The target is a bacterial carrier domain-containing protein.

Target sequence: MLEKVRGIAADVLQVGTGEITPQSSTETIEGWDSLRHLSLILAFEQEFGVQFEPEDIDSMNSVERIVGVLEAKLDHRA

Starting antibody Fv, with VH and VL each numbered sequentially: VH: QVQLVESGGNVVQPGRSLRLSCTASGFTFSKNYMHWVRQAPDKGLEWVAIILYDGDGKFYADSVKGRFTISRDNSKDTLYLQMNSLRAEDTAVYYCAKLPLSGGQEDGKDVWGQGTTVTVSS VL: DIQMTQSPSTLSASVGDRVTITCRASQSVLSLFAWYQQKPGKAPKLLIYKASSLGSGVPSRFSGSGSGTEFTLTISGLQPDDFATYYCQQLFDGFTFGQGTKVEIK

Computed backbone of the complex, before any changes:
Amino acid sequence: MLEKVRGIAADVLQVGTGEITPQSSTETIEGWDSLRHLSLILAFEQEFGVQFEPEDIDSMNSVERIVGVLEAKLDHRA
Amino acid sequence: QVQLVESGGNVVQPGRSLRLSCTASGFTFSKNYMHWVRQAPDKGLEWVAIILYDGDGKFYADSVKGRFTISRDNSKDTLYLQMNSLRAEDTAVYYCAKLPLSGGQEDGKDVWGQGTTVTVSS
Amino acid sequence: DIQMTQSPSTLSASVGDRVTITCRASQSVLSLFAWYQQKPGKAPKLLIYKASSLGSGVPSRFSGSGSGTEFTLTISGLQPDDFATYYCQQLFDGFTFGQGTKVEIK
């Protein structure tokens, strides 16, 4: 999970994968503005086949938060 | 039947305002991102704006930023576009749309309205 | 701003032909990319999403390929219903469309 999230985030944010850590966030990555955030949401929805709720989107402000939301969505399948 | 119906298009002078509406039926409106897309006469498609589920996220094309406001009322299954300071180059057919990348369960389906025409001329 | 450039702008073809349309992005859009068909006086209709996935109810003679900066729509065995204008769209940053490709009867 984490490695796939890091790869997608690196591609969308246009930074090296080595610059992406679980603590990477909208405050630590300069190019992570509101439009890039939308691009991340769309990329993750598409890649994992999930649909984020508005509350999820508000909480997805760091890589580890994104991983947590994705894990919760995938565990609730069925 | 899945449907989007736009309304509010009109002929107006430059500098004036218009409000477009789009009523949805046949799908869960509140669980879909919604878009406005426009097409000038004999021209291609131009994306205008997107709004997320409950209206918290709104994003605009540079050509309309600061002049147009997208909004929604999920209790009425209705999407809106407030267009202020209209210019001749805003003349177009305006479509509301549900596009294919708005969530995992409905990926291969799009819904478009019939369009509503806005003409801005002196 | 991501520019989407389609080629050709217009092509003439006959029923039964294999038609190829390309779309080039000014920077990588990953696979956040779609193709649409539009007929005069009608709203667009999705053909391909995620660069290569067929939209619901779309005939299998349509196919899409590519990722990153270069994408291709192919129509195998062109039918009378396929004479239309085709648009690409990136959904990576700013949701921009290409300028369109008109497919005309020869």

No experimental measurements were used, so all structures and binding effects are computational predictions.

## Design 1: VH G103F

VH G103F replaced a CDR-H3 glycine that only grazed target E45 and Q51. Predicted binding was unchanged. The phenylalanine lay against target E45 and Q46, but these polar side chains probably offered a hydrophobic ring little reward. The starting Fv remained the working design.

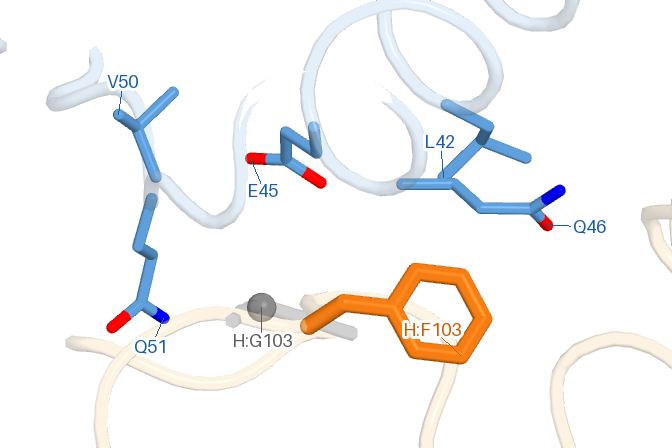
VH G103F near target E45, Q46 and Q51, with the old side chain gray, the new one orange and target residues blue. The close-ups each come from a single predicted structure, whose polar contacts are dashed; a bond that most other predictions lack is treated as absent in the text.

## Design 2: VH G104N

The neighboring glycine, lightly touching target G49, V50 and Q51, received the edit VH G104N. The modelled interaction stayed about as strong. The asparagine found no lasting partner, suggesting a position at the margin of the interface, and was not kept.

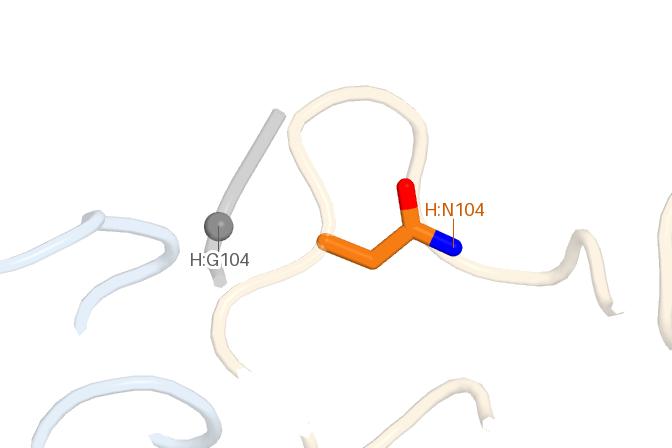
VH G104N, with the old binder laid onto the new pose and no target residue close enough to draw.

## Design 3: VL K50R

VL K50R exchanged one long, positive side chain for another in CDR-L2, where the lysine rested on target Q46. Predicted binding held steady. Arginine kept that contact, and VH Q105 gained a backbone hydrogen bond to target Q51. The two basic residues seemed interchangeable, and lysine stayed.

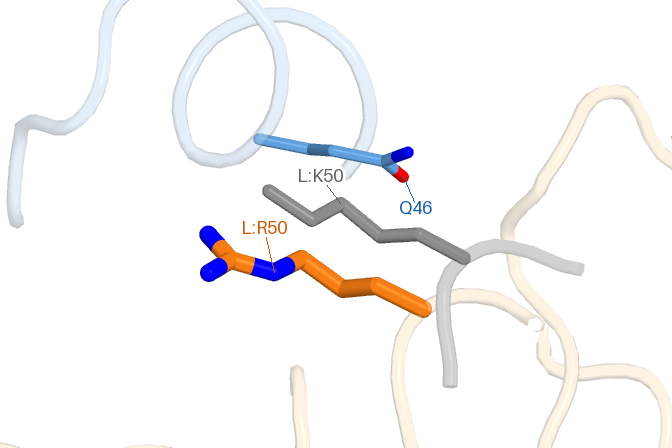
VL K50R beside target Q46.

## Design 4: VH G104S

VH G104S put a small polar residue in place of the glycine skirting target G49, V50 and Q51. It made no appreciable difference to predicted binding. Serine only brushed target G49. Elsewhere, VH Y53 stopped packing on target F52, while VH D56 no longer sat near the like-charged target D58, changes that may have offset each other. Glycine was retained.

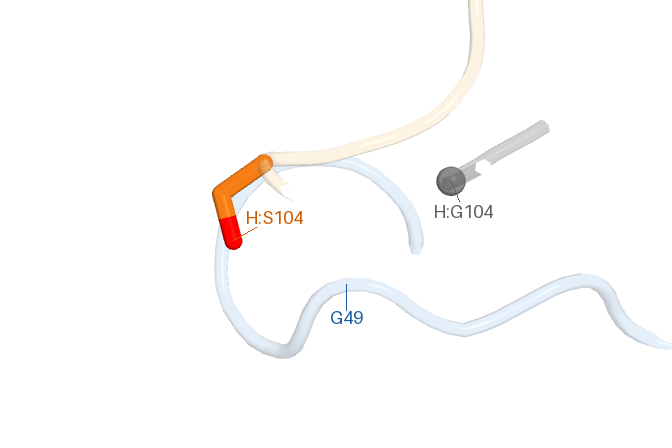
VH G104S near target G49, with the old binder laid onto the new pose.

## Design 5: VH Y53L

VH Y53L removed a CDR-H2 tyrosine that hydrogen-bonded to the backbone of target F52 and lay against target F52, E53, P54 and I57. The edit was predicted to strengthen binding. Leucine kept only the packing on target P54, so the contacts do not explain the gain. A compact aliphatic group may simply fit beside the proline more easily. This became the working design.

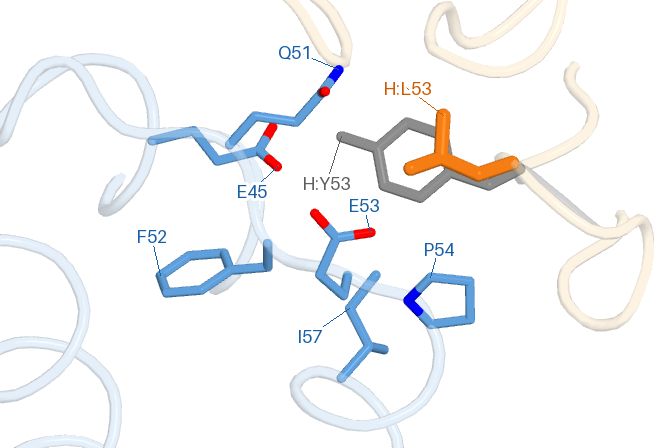
VH Y53L among target F52, E53, P54 and I57.

## Design 6: VL F92W

VL F92W enlarged a CDR-L3 residue that packed against target V12 and made a backbone hydrogen bond to target S39. Predicted binding was sharply reduced. Tryptophan preserved both interactions and also reached target D11, but its larger ring probably crowded the space between the target helices. The edit was dropped.

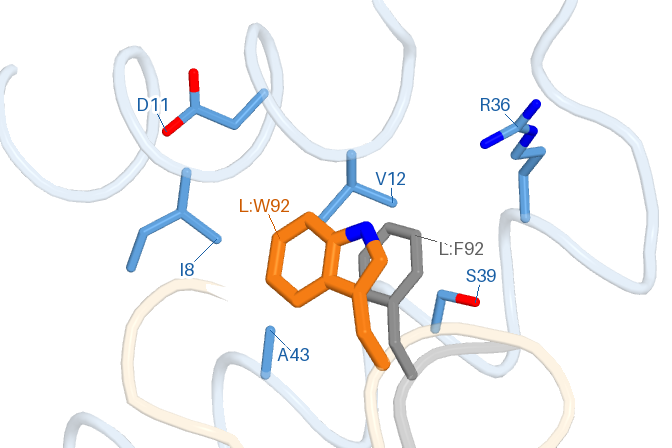
VL F92W near target D11, V12 and S39.

## Design 7: VL L32S

In CDR-L1, VL L32S replaced a leucine nestled against target A43 and Q46. The modelled interaction got much weaker. Serine hydrogen-bonded to target Q46, and VL D93 to target S39, but VL K50 lost its packing on target Q46 and VL D93 its packing on target L35. The new polar bonds apparently could not replace hydrophobic coverage of the helix, and leucine stayed.

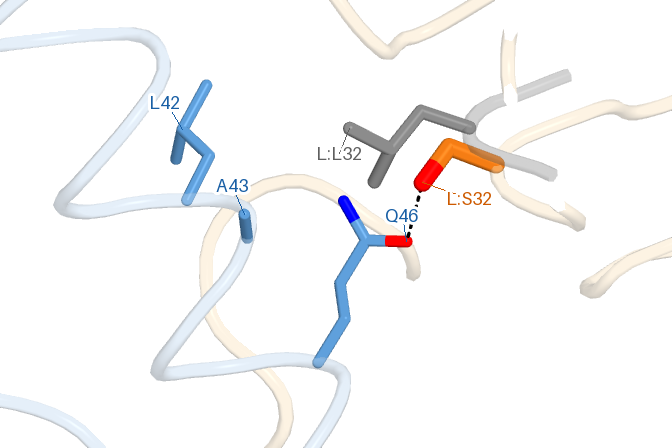
VL L32S facing target L42, A43 and Q46.

## Design 8: VL F92I

VL F92I put an aliphatic residue in place of the ring that touched target V12 and whose backbone bonded to target S39. This was predicted to weaken binding. Both interactions survived, leaving no obvious cause. Isoleucine branches right next to the backbone, which may be awkward in this loop. It was not carried forward.

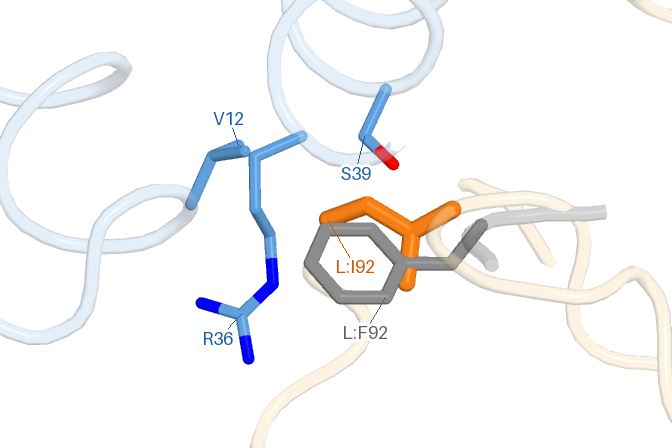
VL F92I near target V12, R36 and S39.

## Design 9: VL F92L

The same phenylalanine, with its contacts to target V12 and S39, was next changed by VL F92L. Predicted binding improved. Leucine gave up target V12 and settled against target S39, keeping the backbone hydrogen bond. VL L32 now reached target L42, although VL D93 came away from target L35. Smaller than the aromatics and branched farther out than isoleucine, leucine may have let the light chain seat better. The edit joined VH Y53L in the working design.

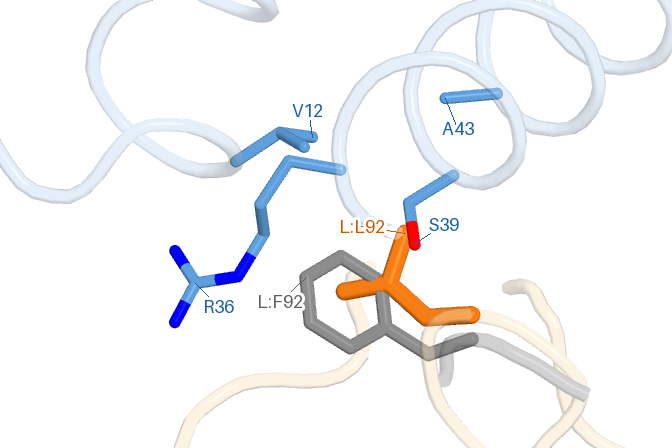
VL F92L near target V12, S39 and A43.

## Design 10: VL L30I

VL L30I swapped a CDR-L1 leucine lying against target D11 for its isomer. The modelled interaction got weaker. Isoleucine still touched target D11, but VL L32 lost target L42, suggesting that side-chain shape here affects how the rest of the loop sits. Leucine was retained.

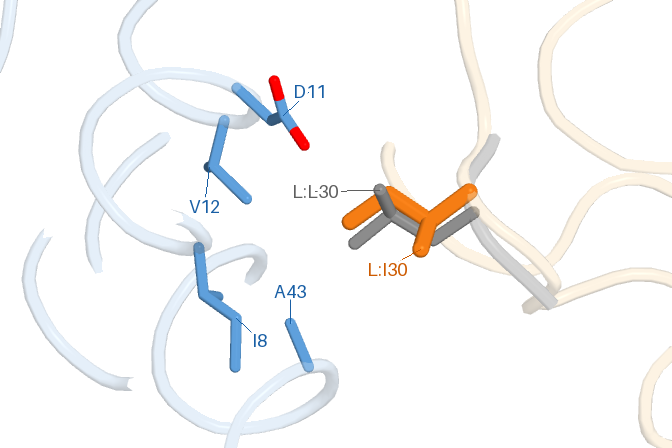
VL L30I near target D11 and V12.

## Design 11: VH Y33K

VH Y33K replaced a CDR-H1 tyrosine that packed on target L42 and E45 and hydrogen-bonded to the latter. Predicted binding was essentially the same. Lysine lay along target L42 and formed a salt bridge with target E45, while VL D93 regained target L35. Both residues offer a nonpolar stretch ending in a hydrogen-bond donor, which likely explains the even trade. Tyrosine stayed.

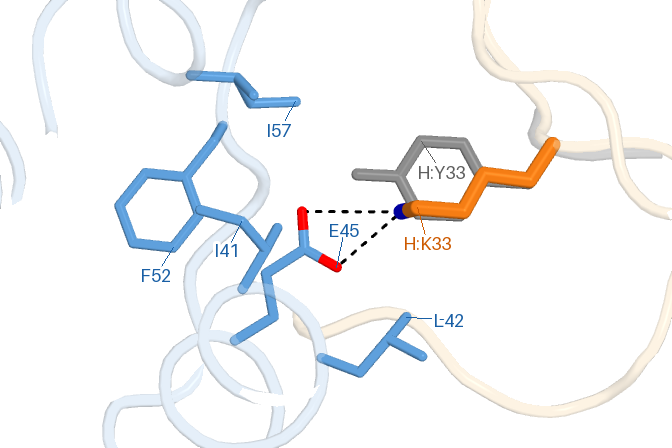
VH Y33K beside target L42 and E45.

## Design 12: VH F59V

VH F59V shrank a CDR-H2 side chain that spanned target S34, L35 and L38. It was predicted to weaken binding greatly. Valine touched both leucines but no longer reached target S34. Across the interface, VL S31 lost its backbone hydrogen bond to target Q46, and VL L32 lost target L42. The broad ring probably steadied the whole pose, and it remained in the working design.

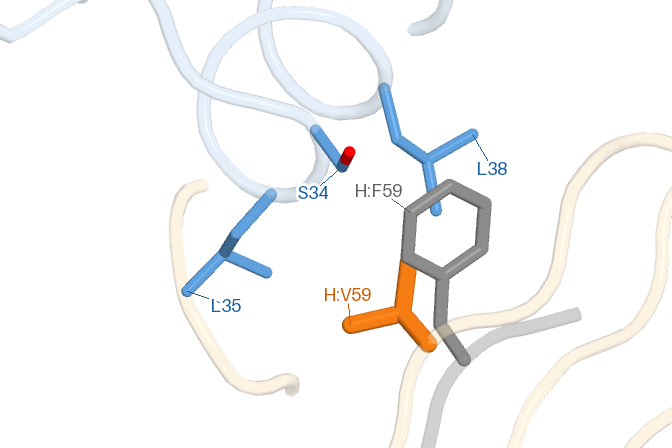
VH F59V facing target S34, L35 and L38.

## Design 13: VL G94R

VL G94R added a long side chain to CDR-L3, where glycine had made no consistent target contact. The modelled interaction got stronger. Arginine packed against target L35, while VL D93 lost its salt bridge to target R36. The gain plausibly came from covering an exposed leucine with arginine's aliphatic stem, since no new charge pair appeared. The working design took up this edit.

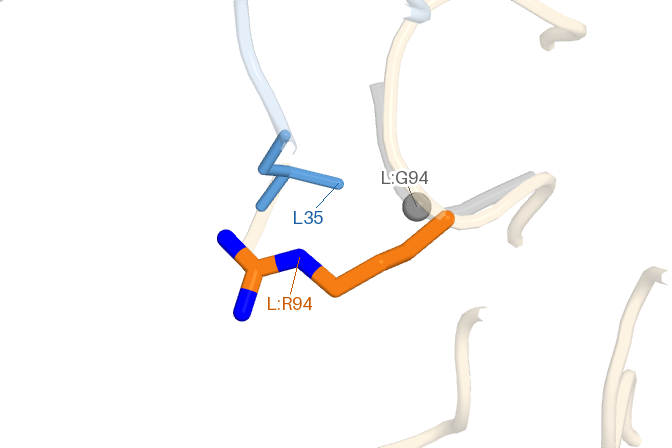
VL G94R beside target L35.

## Design 14: VL D93L

VL D93L replaced the adjacent aspartate, which by now only skimmed target L35 and S39. Predicted binding was unchanged. Leucine packed against target L35 and R36, perhaps adding little because VL R94 already covered the former. Aspartate was kept.

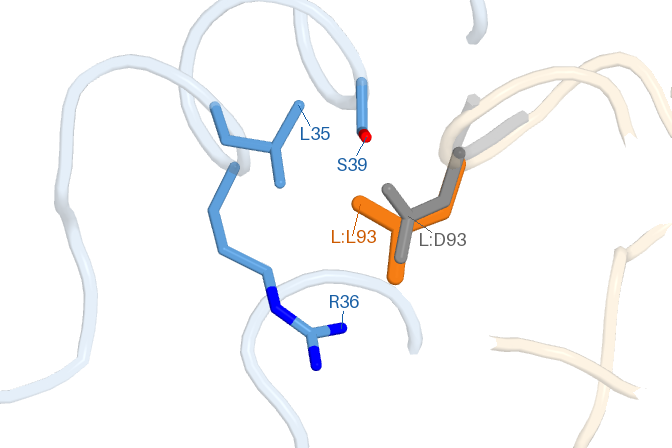
VL D93L near target L35, R36 and S39.

## Design 15: VH D54G

VH D54G removed a CDR-H2 side chain resting on target P54. The predicted effect on binding was negligible. Glycine hardly touched the proline, while VH L53 gained contact with target Q51. Either the aspartate contributed little or its neighbor compensated. The working design was left as it was.

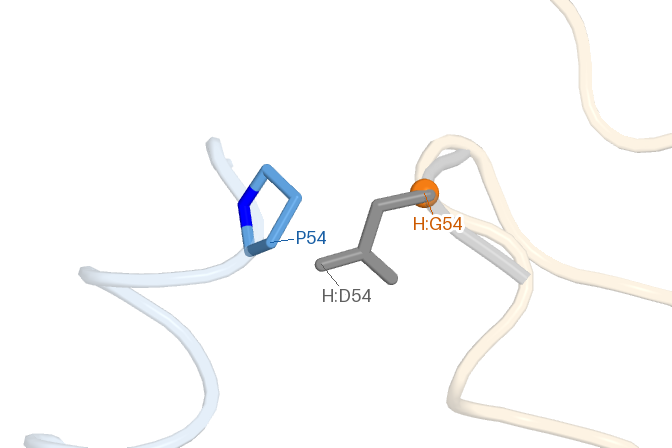
VH D54G beside target P54.

## Design 16: VL L30K

VL L30K introduced a positive charge where leucine lay against target D11. Predicted binding fell steeply. Lysine formed a salt bridge with that aspartate, but VH L53 lost target P54, VL L32 lost target L42, and the backbone bond from VL S31 to target Q46 disappeared. As with isoleucine, replacing leucine seemed to unsettle the loop, and the charge pair did not compensate. The edit was discarded.

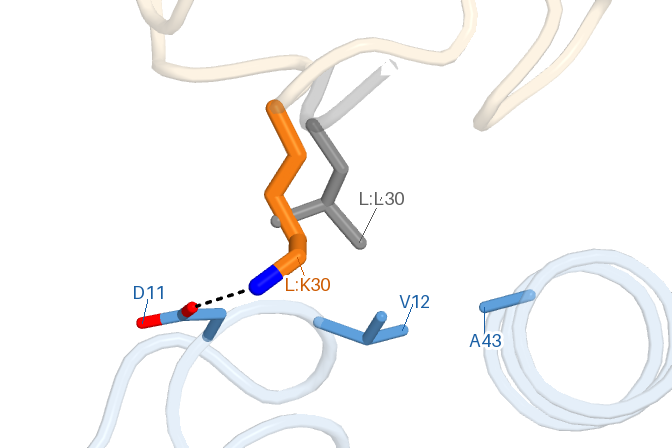
VL L30K near target D11, V12 and A43.

## Design 17: VL K50Y

VL K50Y put an aromatic ring in place of the lysine resting on target Q46. The modelled interaction became far weaker. Tyrosine still packed there, but VL S31 lost its backbone hydrogen bond to the same glutamine. Since arginine was tolerated, the site may need flexibility, positive charge or both. Lysine was retained.

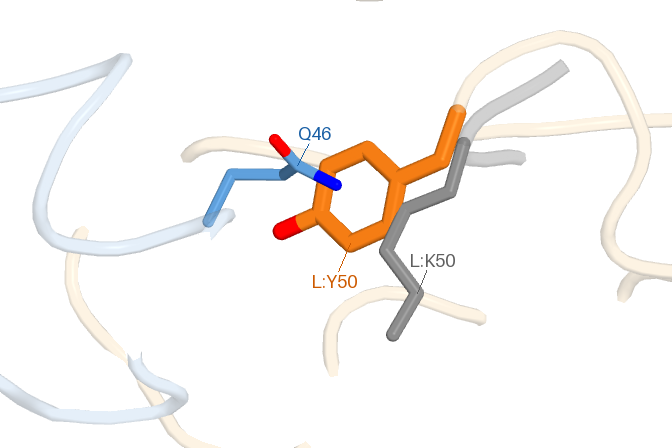
VL K50Y beside target Q46.

## The resulting Fv

The best design combined VH Y53L, VL F92L and VL G94R. Its predicted binding was much improved over the start, and its interface was modelled with confidence.

Final sequence: VH: QVQLVESGGNVVQPGRSLRLSCTASGFTFSKNYMHWVRQAPDKGLEWVAIILLDGDGKFYADSVKGRFTISRDNSKDTLYLQMNSLRAEDTAVYYCAKLPLSGGQEDGKDVWGQGTTVTVSS VL: DIQMTQSPSTLSASVGDRVTITCRASQSVLSLFAWYQQKPGKAPKLLIYKASSLGSGVPSRFSGSGSGTEFTLTISGLQPDDFATYYCQQLLDRFTFGQGTKVEIK

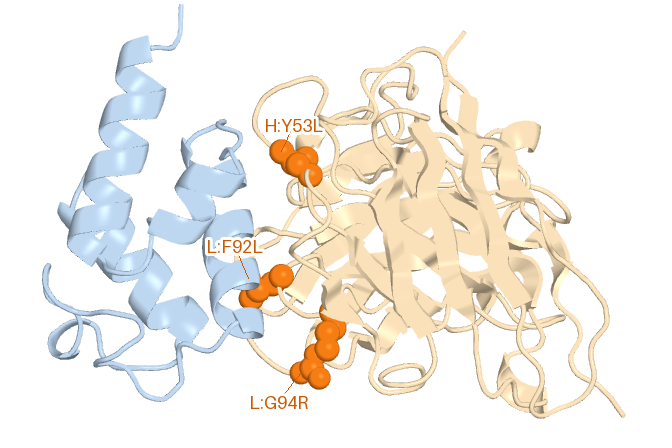
The final complex, with the target pale blue, the binder pale orange and side chains that differ from the start as orange spheres.

## What this target wants

The predictions favor hydrophobic coverage of the helical face formed by target L35, L38, L42 and A43. That means a broad ring at VH 59, leucine at VL 32 and a long side chain such as arginine at VL 94. VH L52 and VL F95 also cover this face, though neither was varied.

Around that core, the models prefer leucine at VL 92 against target S39, at VL 30 against target D11, and at VH 53 against target P54. Target E45 accepts a donor from tyrosine or lysine at VH 33, while target Q46 suits lysine or arginine at VL 50, alongside the backbone bond from VL S31. The edits tried at VH 54, 103 and 104 and VL 93 offered no predicted gain.

The predictions argue against shrinking VH F59 or VL L32, placing tryptophan or isoleucine at VL 92, and putting tyrosine at VL 50. They also discourage replacing VL L30, even when the replacement offers a salt bridge.